The target is a winged helix-turn-helix transcriptional regulator from Streptomyces, possibly a single domain of it: MIDLERLHLDLMWLETALWNTLDTRLRAECDLPITWFLVMRFLVRHPGSRIHDTAQEFGITTGGTSKVVDRIEAAGYCRRRPHPHDRRSAIVELTPDGQDLVSRAVEVCEAELRRQVGSEATDQSLERFAATLGTLRAALSPGGRQASIERGPGAGALDPGE

The starting design is a minibinder of 78 residues: MKKTAEQLLKELIKAFGHDGMINQGLLKMLSNADQMSGEEYDRQIDMYSALLDESWKEIQKIWKEFEEAEAAEAAAAQ

Co-folded model of the target and the binder:
Amino acid sequence: MIDLERLHLDLMWLETALWNTLDTRLRAECDLPITWFLVMRFLVRHPGSRIHDTAQEFGITTGGTSKVVDRIEAAGYCRRRPHPHDRRSAIVELTPDGQDLVSRAVEVCEAELRRQVGSEATDQSLERFAATLGTLRAALSPGGRQASIERGPGAGALDPGE
Amino acid sequence: MKKTAEQLLKELIKAFGHDGMINQGLLKMLSNADQMSGEEYDRQIDMYSALLDESWKEIQKIWKEFEEAEAAEAAAAQ
């Protein structure tokens, strides 16, 4: 008989460990908070995104998201581009420096994840685990079963909301 | 005084609950970030990072004690 309480605790452990471990490494090696990384990674994966799209992805307000984008823009990693037909809408894009930073940050995160799970799990076992998580996520999503099942492994690996 | 695995499990559940409250505070702060200066925003981000780090260290400590208690109780039952 599977112990669902213990399973829930293990999932909480894994999420907490990954968040804190990756934030620590990103700050140390890239001078990059994980909160900025997640936003910038989303922008790489979804070209043409607006503030509203980003806010919806992370479950925060559009005003708050605009502030996060302002901070990333002040650091030189993204810019707003006006929508040609809707002045109230801006497209958020990474600059070349922002693209380079995300690429380095992804490598830092991948290296850390491999160090954490290195000899303890095979690629095949991780693929099976990811598939099971995708099935559970789809089952728990309000009406969204079809959209979740079609995503490949690794989509949003550093974004637990995907 | 030596804690049982059951007592440590309850402490662990509470520690995860506290971590969740810190994360909810972070999300609320991010949603209200347009109401603060850039300097205050940076301080809040650093504060939440530190709180989450402290919470993570406490979770690790309790989890280690819980695993040790489970092993000891399993050995005693043999």
């Amino acid at each position: 008989m599977i112990d669902l309480e213990r399973l829930h605790l293990d999932l909480m452990w894994l999420e907490t460990a990954l968040w804190n471990t990756l934030d620590t490494r990103l700050r140390a090696e890239c001078d990059l908070p994980i909160t900025w990384f997640l936003v910038m990674r989303f922008l790489v994966r979804h070209p043409g995104s607006r503030i509203h799209d980003t806010a919806q992805e992370f479950g925060i307000t559009t005003g708050g998201t605009s502030k996060v984008v302002d901070r990333i823009e002040a650091a030189g990693y993204c810019r707003r581009r006006p929508h040609p037909h809707d002045r109230r809408s801006a497209i958020v894009e990474l600059t070349p420096d922002g693209q380079d930073l995300v690429s380095r940050a992804v490598e830092v995160c991948e290296a850390e994840l491999r160090r954490q799970v290195g000899s303890e799990a095979t690629d095949q076992s991780l693929e099976r685990f990811a598939a099971t998580l995708g099935t559970l996520r789809a089952a728990l999503s309000p009406g969204g079963r079809q959209a979740s099942i079609e995503r490949g492994p690794g989509a949003g690996a550093l974004d637990p909301g995907e | 005084m030596k804690k049982t695995a059951e007592q440590l499990l309850k402490e662990l559940i509470k520690a995860f609950g506290h971590d969740g409250m810190i994360n909810q505070g972070l999300l609320k702060m991010l949603s209200n970030a347009d109401q603060m200066s850039g300097e205050e925003y940076d301080r809040q981000i650093d504060m939440y990072s530190a709180l989450l780090d402290e919470s993570w260290k406490e979770i690790q400590k309790i989890w280690k004690e819980f695993e040790e208690a489970e092993a000891a109780e399993a050995a005693a039952a043999q």

The binder lays two helices across a mostly helical site. At one end, its Phe16, Trp56 and Trp63 gather around target Trp13. In the middle, binder Ser49 and Asp46 meet target Asp23 and Arg27. At the other end, binder Leu30 and Ser31 rest on a target loop at Ile60 and Thr61, and binder Tyr41 lies against target Lys67, Val68 and Arg71. All structures and outcomes here are a model's predictions, unverified by measurement.

Each step edits the best design so far, called the incumbent. With the first variant, Q60H+F66M, binding is expected to decrease relative to the start. On the binder's second helix, Gln60 originally lies against target Trp13, while Phe66 grazes target Arg6. The variant cannot be placed reliably, so its contacts offer no explanation, and neither edit is kept.

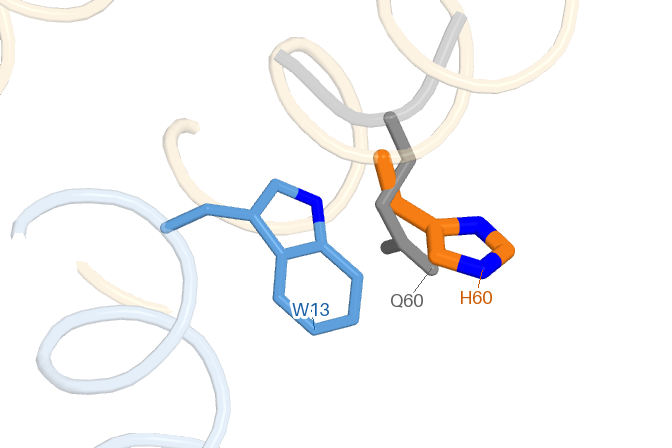
Q60H beside target Trp13, with the old side chain in gray, the new one in orange and target residues in blue. Throughout, dashed lines are the polar contacts of just the one model drawn; the text goes by what most predictions agree on, which may be fewer bonds.

If the binder is edited by D53K, it is predicted to bind more strongly. Asp53, midway along the second helix, hardly reaches target Asn20. Lysine forms a salt bridge with target Asp23, touches Thr24 and makes a backbone hydrogen bond with Asn20. A longer, positive side chain probably suits the nearby acid well enough to offset the like charge of target Arg27. This variant becomes the incumbent.

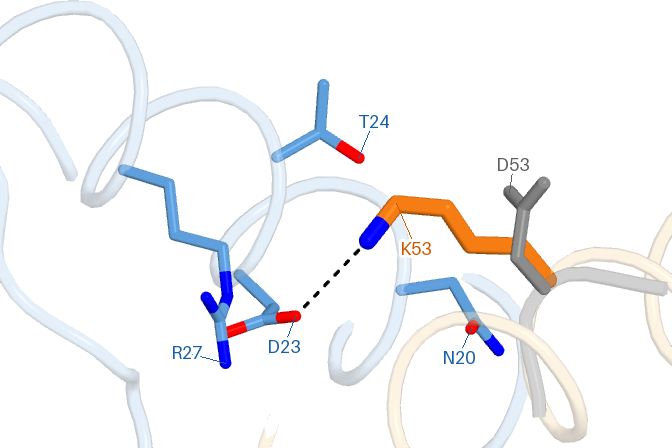
D53K with target Asn20, Asp23, Thr24 and Arg27.

With F16Y+L52R, the modelled association seems to deteriorate. Binder Tyr16 keeps the phenylalanine's packing against target Leu9, Met12 and Trp13 and adds a hydrogen bond to the Trp13 backbone. Binder Arg52 stays on target Trp19 and pairs with Glu15. However, binder Asp19 now sits near that same acid, and binder Ile59 leaves target Trp13. These costs may outweigh the new bonds, and the pair is dropped.

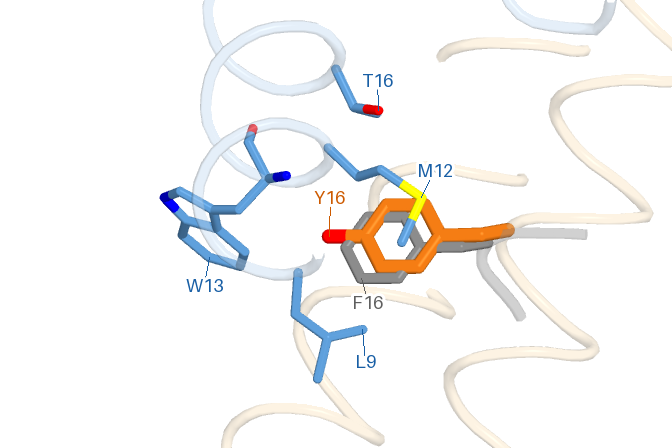
F16Y among target Leu9, Met12, Trp13 and Thr16.

Our model estimates that L52Q leaves binding about the same. Like leucine, glutamine lies against target Trp19, and its amide adds a hydrogen bond to that residue. The bond may only repay the cost of taking a polar group out of water. The incumbent keeps Leu52.

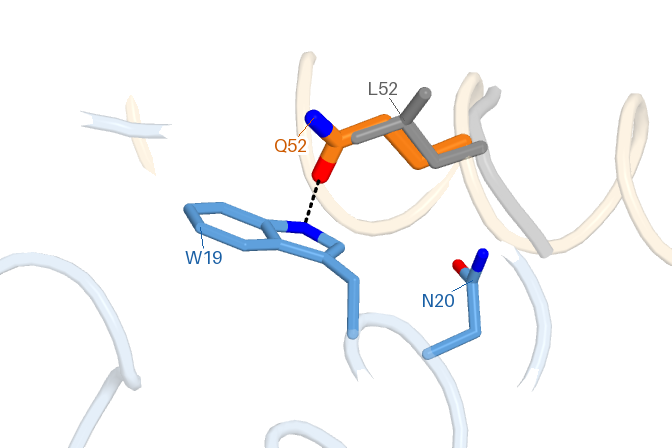
L52Q next to target Trp19 and Asn20.

Once D19L is introduced, binding is expected to fall far below the incumbent's. Asp19, on the binder's first helix, only brushes target Thr16, yet the leucine variant has no dependable bound arrangement. So faint a contact does not explain so large a loss. Asp19 stays.

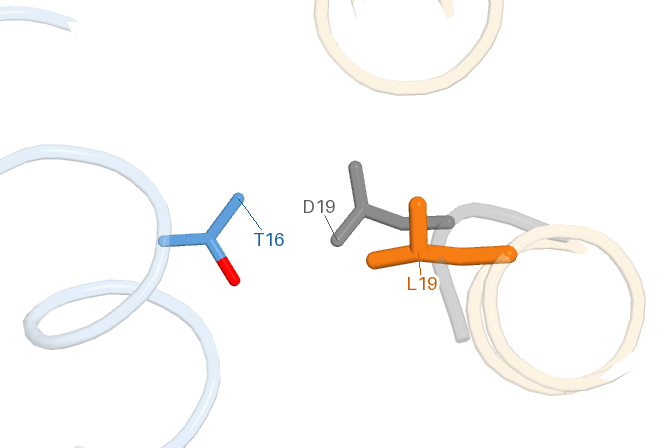
D19L near target Thr16.

If the binder receives L26T+Y41D, it is predicted to bind much less strongly. Binder Leu26 skims target Trp19 and Thr35, whereas Tyr41 spreads its ring over target Lys67, Val68 and Arg71. The model cannot settle on a placement for the variant. Lost ring packing is a plausible cause, although this step does not separate the edits, and both are discarded.

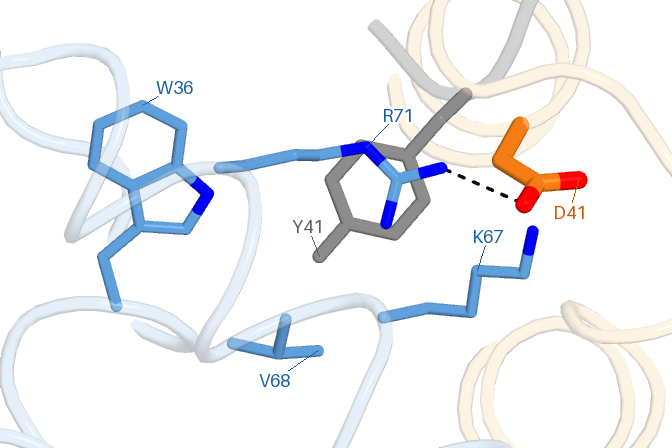
Y41D with target Trp36, Lys67, Val68 and Arg71.

With L9K+I13Y, the computed association seems to improve. Both original residues, on the binder's first helix, make only glancing contact. Now Lys9 lies along target Glu5 and Leu9 and forms a salt bridge with Glu5, while Tyr13 covers target Glu5, Leu9 and Met12 and hydrogen-bonds to His8. Elsewhere, binder Trp63 and Phe66 gain packing on target Asp10 and Arg6, as binder Ile59 and Gln60 leave target Trp13. Longer side chains with polar tips appear to suit this partly greasy, partly charged patch. Both edits join D53K in the incumbent.

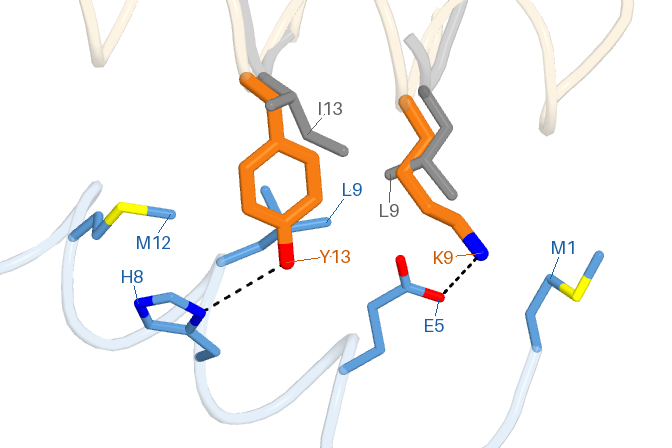
L9K and I13Y facing target Met1, Glu5, His8, Leu9 and Met12.

Our model estimates that G38W+W56L sharply diminishes binding. At the start of the binder's second helix, Trp38 reaches target Lys67, Arg71 and Ala74, where glycine made little contact. Binder Leu56 still meets target Thr16, Ala17 and Asn20 but lacks the tryptophan's contact with Trp13, and binder Tyr13 loses its bond to target His8. Either edit could be responsible, and the incumbent stands.

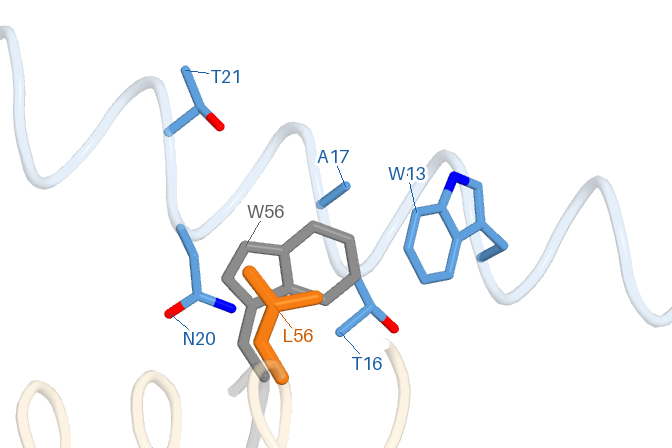
W56L against target Trp13, Thr16, Ala17, Asn20 and Thr21.

For the S31Y variant, binding is expected to decrease greatly. Binder Ser31 packs against target Thr61 and holds it through hydrogen bonds involving the backbone. Tyrosine keeps only the packing, and the binder shifts. Its Leu30 and Gly38 find backbone hydrogen bonds to target Thr61 and Arg71, but contacts with target Ile60, Val68 and Pro33 are lost. The ring is probably too bulky to sit beside this loop, and serine is retained.

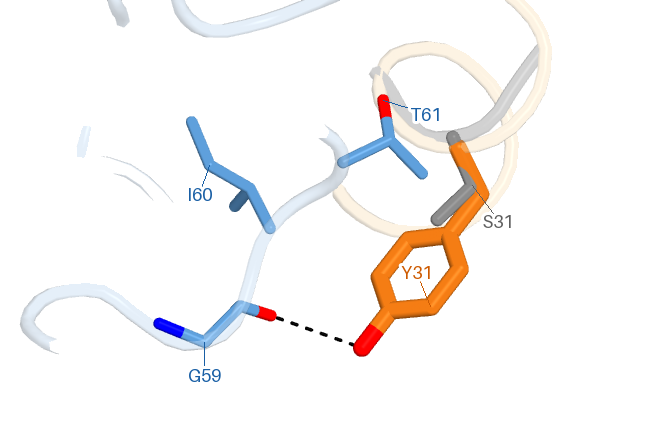
S31Y by target Gly59, Ile60 and Thr61, with the old binder laid onto the new pose.

If the edits are G38E+I45T, the binder is predicted to bind about as strongly as before. Binder Glu38, like glycine, scarcely engages target Lys67 and Arg71, despite its complementary charge. Binder Thr45 gives up isoleucine's contact with target Pro33. Binder Leu27 gains target Ile60, while links from binder Met36, Tyr41 and Asp46 to target Lys67, Val68 and Arg27 lapse. The contacts do not readily explain the level result, and neither edit is adopted.

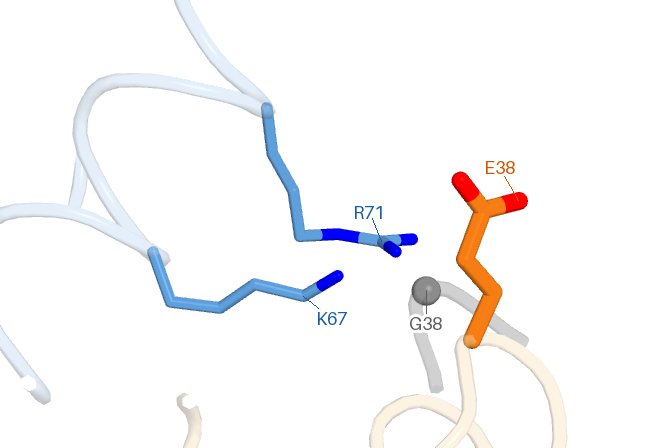
G38E near target Lys67 and Arg71.

With W56V, the predicted association deteriorates severely. Binder Trp56 spans target Trp13, Thr16, Ala17 and Asn20, and with valine the model finds no trustworthy complex. This single edit shows that the position matters, presumably because a small branched side chain cannot cover successive helical turns as an indole ring does. The incumbent is unchanged.

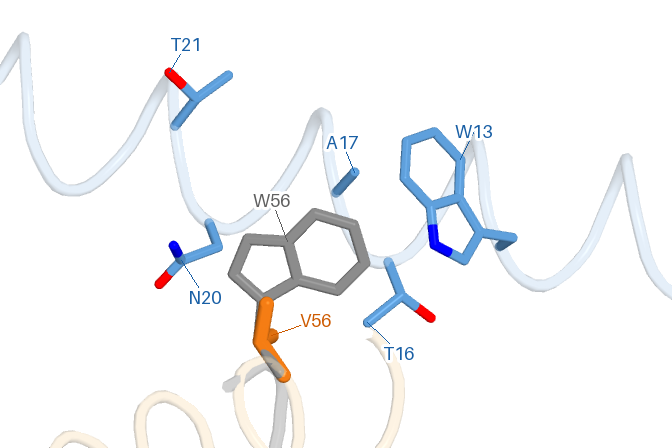
W56V with target Trp13, Thr16, Ala17, Asn20 and Thr21.

Our model estimates that Y13A+L30S weakens binding. Binder Ala13 retains only a faint touch on target Leu9 from the tyrosine's broad footprint, and Ser30 trades packing on target Ile60 for a backbone hydrogen bond to Thr61. The binder moves, and its Ser31 loses its bonds to target Thr61. New salt bridges from binder Lys9 and Asp19 to target Asp3 and Arg151 apparently fail to compensate. Both edits are set aside.

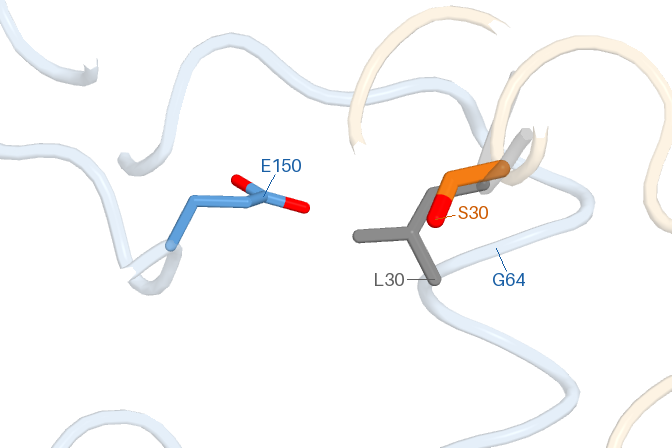
L30S with target Gly64 and Glu150, the old binder superimposed on the new pose.

Once F16M+Y41F is considered, binding is expected to stay roughly level. Binder Met16 keeps target Met12 and Trp13 but loses Leu9, and Phe41 preserves the packing on target Lys67, Val68 and Arg71, suggesting that the ring matters more than its hydroxyl. Binder Ile45 and Ser49 gain contacts with target Thr35 and Arg27, while binder Tyr13 releases target His8. The incumbent remains.

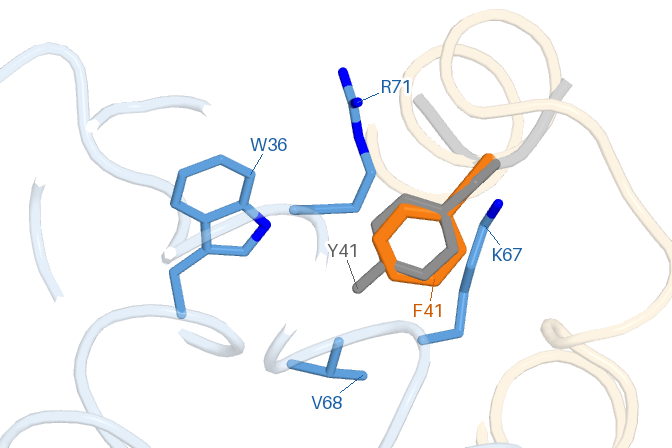
Y41F among target Trp36, Lys67, Val68 and Arg71.

If the binder carries M36E+D46Q, it is predicted to bind less strongly. In the binder's loop, Glu36 loses the backbone hydrogen bond that methionine made to target Lys67, and on the second helix, neutral Gln46 loses the salt bridge to target Arg27. Contacts around target Ile60 and Thr61 also rearrange. The same bond and bridge vanish without penalty in G38E+I45T, so their loss alone is an incomplete explanation. The pair is not kept.

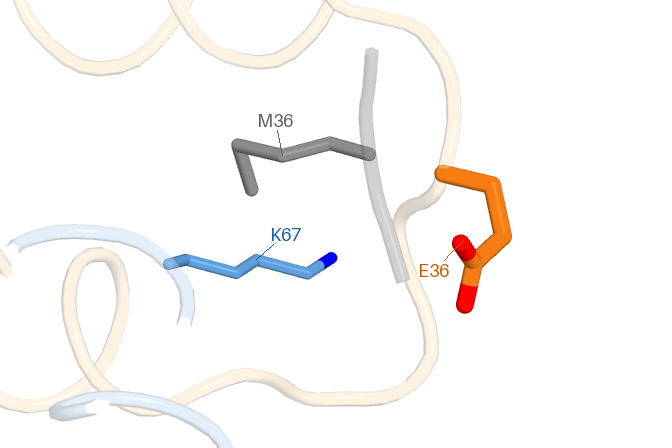
M36E beside target Lys67.

With W56I+E70W, the modelled association seems to worsen greatly. Binder Ile56 touches target Thr16, Ala17 and Asn20 but, like leucine, misses Trp13. Binder Trp70 replaces a salt bridge to target Arg6 with packing on Asp3 and Arg6, and binder Glu67 takes over the bridge. Given W56V, the missing indole at position 56 is the likelier cause, though E70W is not tested alone. Neither edit carries forward.

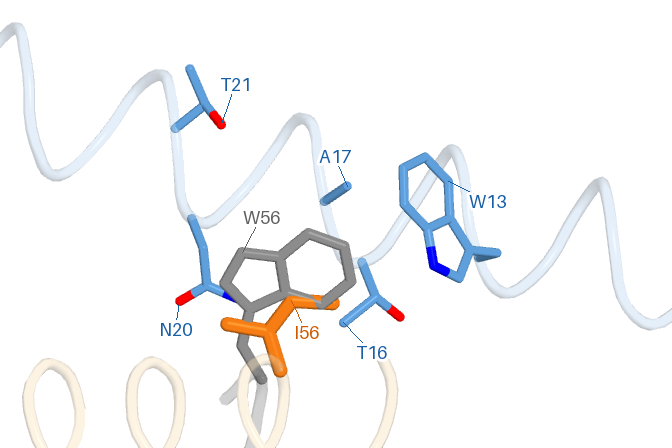
W56I facing target Trp13, Thr16, Ala17, Asn20 and Thr21.

Our model estimates that G38W alone diminishes binding. Tryptophan adds packing on target Asp70, Arg71 and Ala74 that glycine lacks, but binder Tyr41, Ile45 and Asp46 lose target Val68, Pro33 and Arg27. Its bulk may disturb how the helix sits, and Gly38 stays. The loss is milder than with G38W+W56L, implying that W56L does harm of its own.

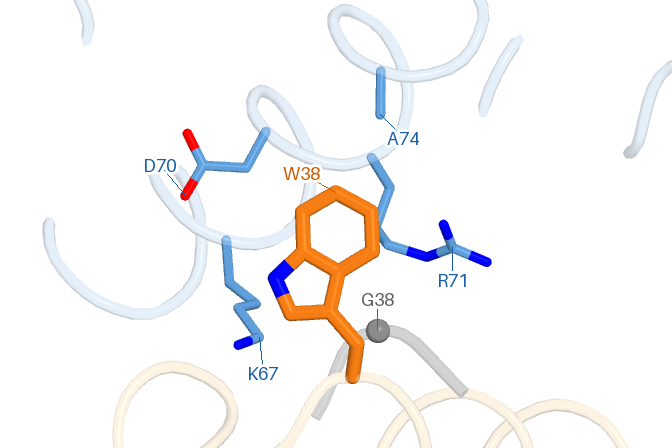
G38W with target Lys67, Asp70, Arg71 and Ala74.

With the L52Q+F66W variant, binding is expected to increase over the incumbent's. Binder Gln52 again adds a hydrogen bond to target Trp19, and Trp66 extends phenylalanine's contact with target Arg6 onto Leu9. Binder Glu67 replaces Glu70 as the partner of target Arg6, while binder Tyr13 moves its hydrogen bond from target His8 to Glu5 and leaves Met12. L52Q alone is neutral on an earlier incumbent, which points toward the larger ring without excluding a joint effect. Both edits are kept.

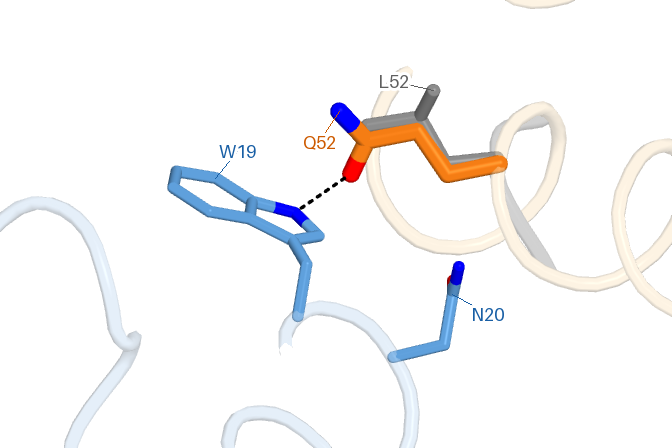
L52Q alongside target Trp19 and Asn20.

The best design overall carries L9K+I13Y+L52Q+D53K+F66W, has a confidently modelled interface and is predicted to bind far better than the start: MKKTAEQLKKELYKAFGHDGMINQGLLKMLSNADQMSGEEYDRQIDMYSALQKESWKEIQKIWKEWEEAEAAEAAAAQ

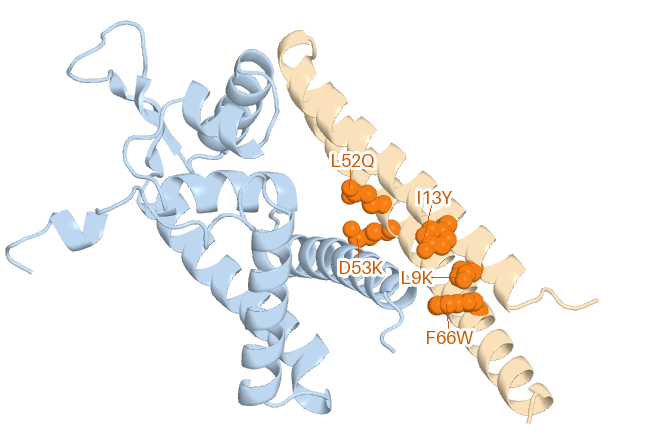
The whole final complex, with the target in pale blue, the binder in pale orange and side chains that differ from the start as orange spheres.

The predictions favor a binder that covers the target helix from Glu5 to Asn20 with large side chains. Binder Trp56 is the clearest requirement, with Phe16 and Trp63 joining it around target Trp13. Binder Lys9 with Tyr13, and Trp66 with Gln52, extend this surface through packing and polar bonds. In the middle of the site, lysine at binder position 53 supplies a positive partner for target Asp23. At the far end, the favored designs keep binder Leu30 and a small, hydrogen-bonding Ser31 against the target loop, and an aromatic ring at position 41, where tyrosine or phenylalanine appears to serve.

On the binder, the predictions argue against shrinking Trp56, putting bulky rings at positions 31 or 38, and replacing Asp19 with leucine. Paired edits also caution against aspartate at position 41 and against trimming positions 13 and 30 together. New hydrogen bonds and salt bridges appear most useful when the aromatic packing and the fit against the target loop are preserved.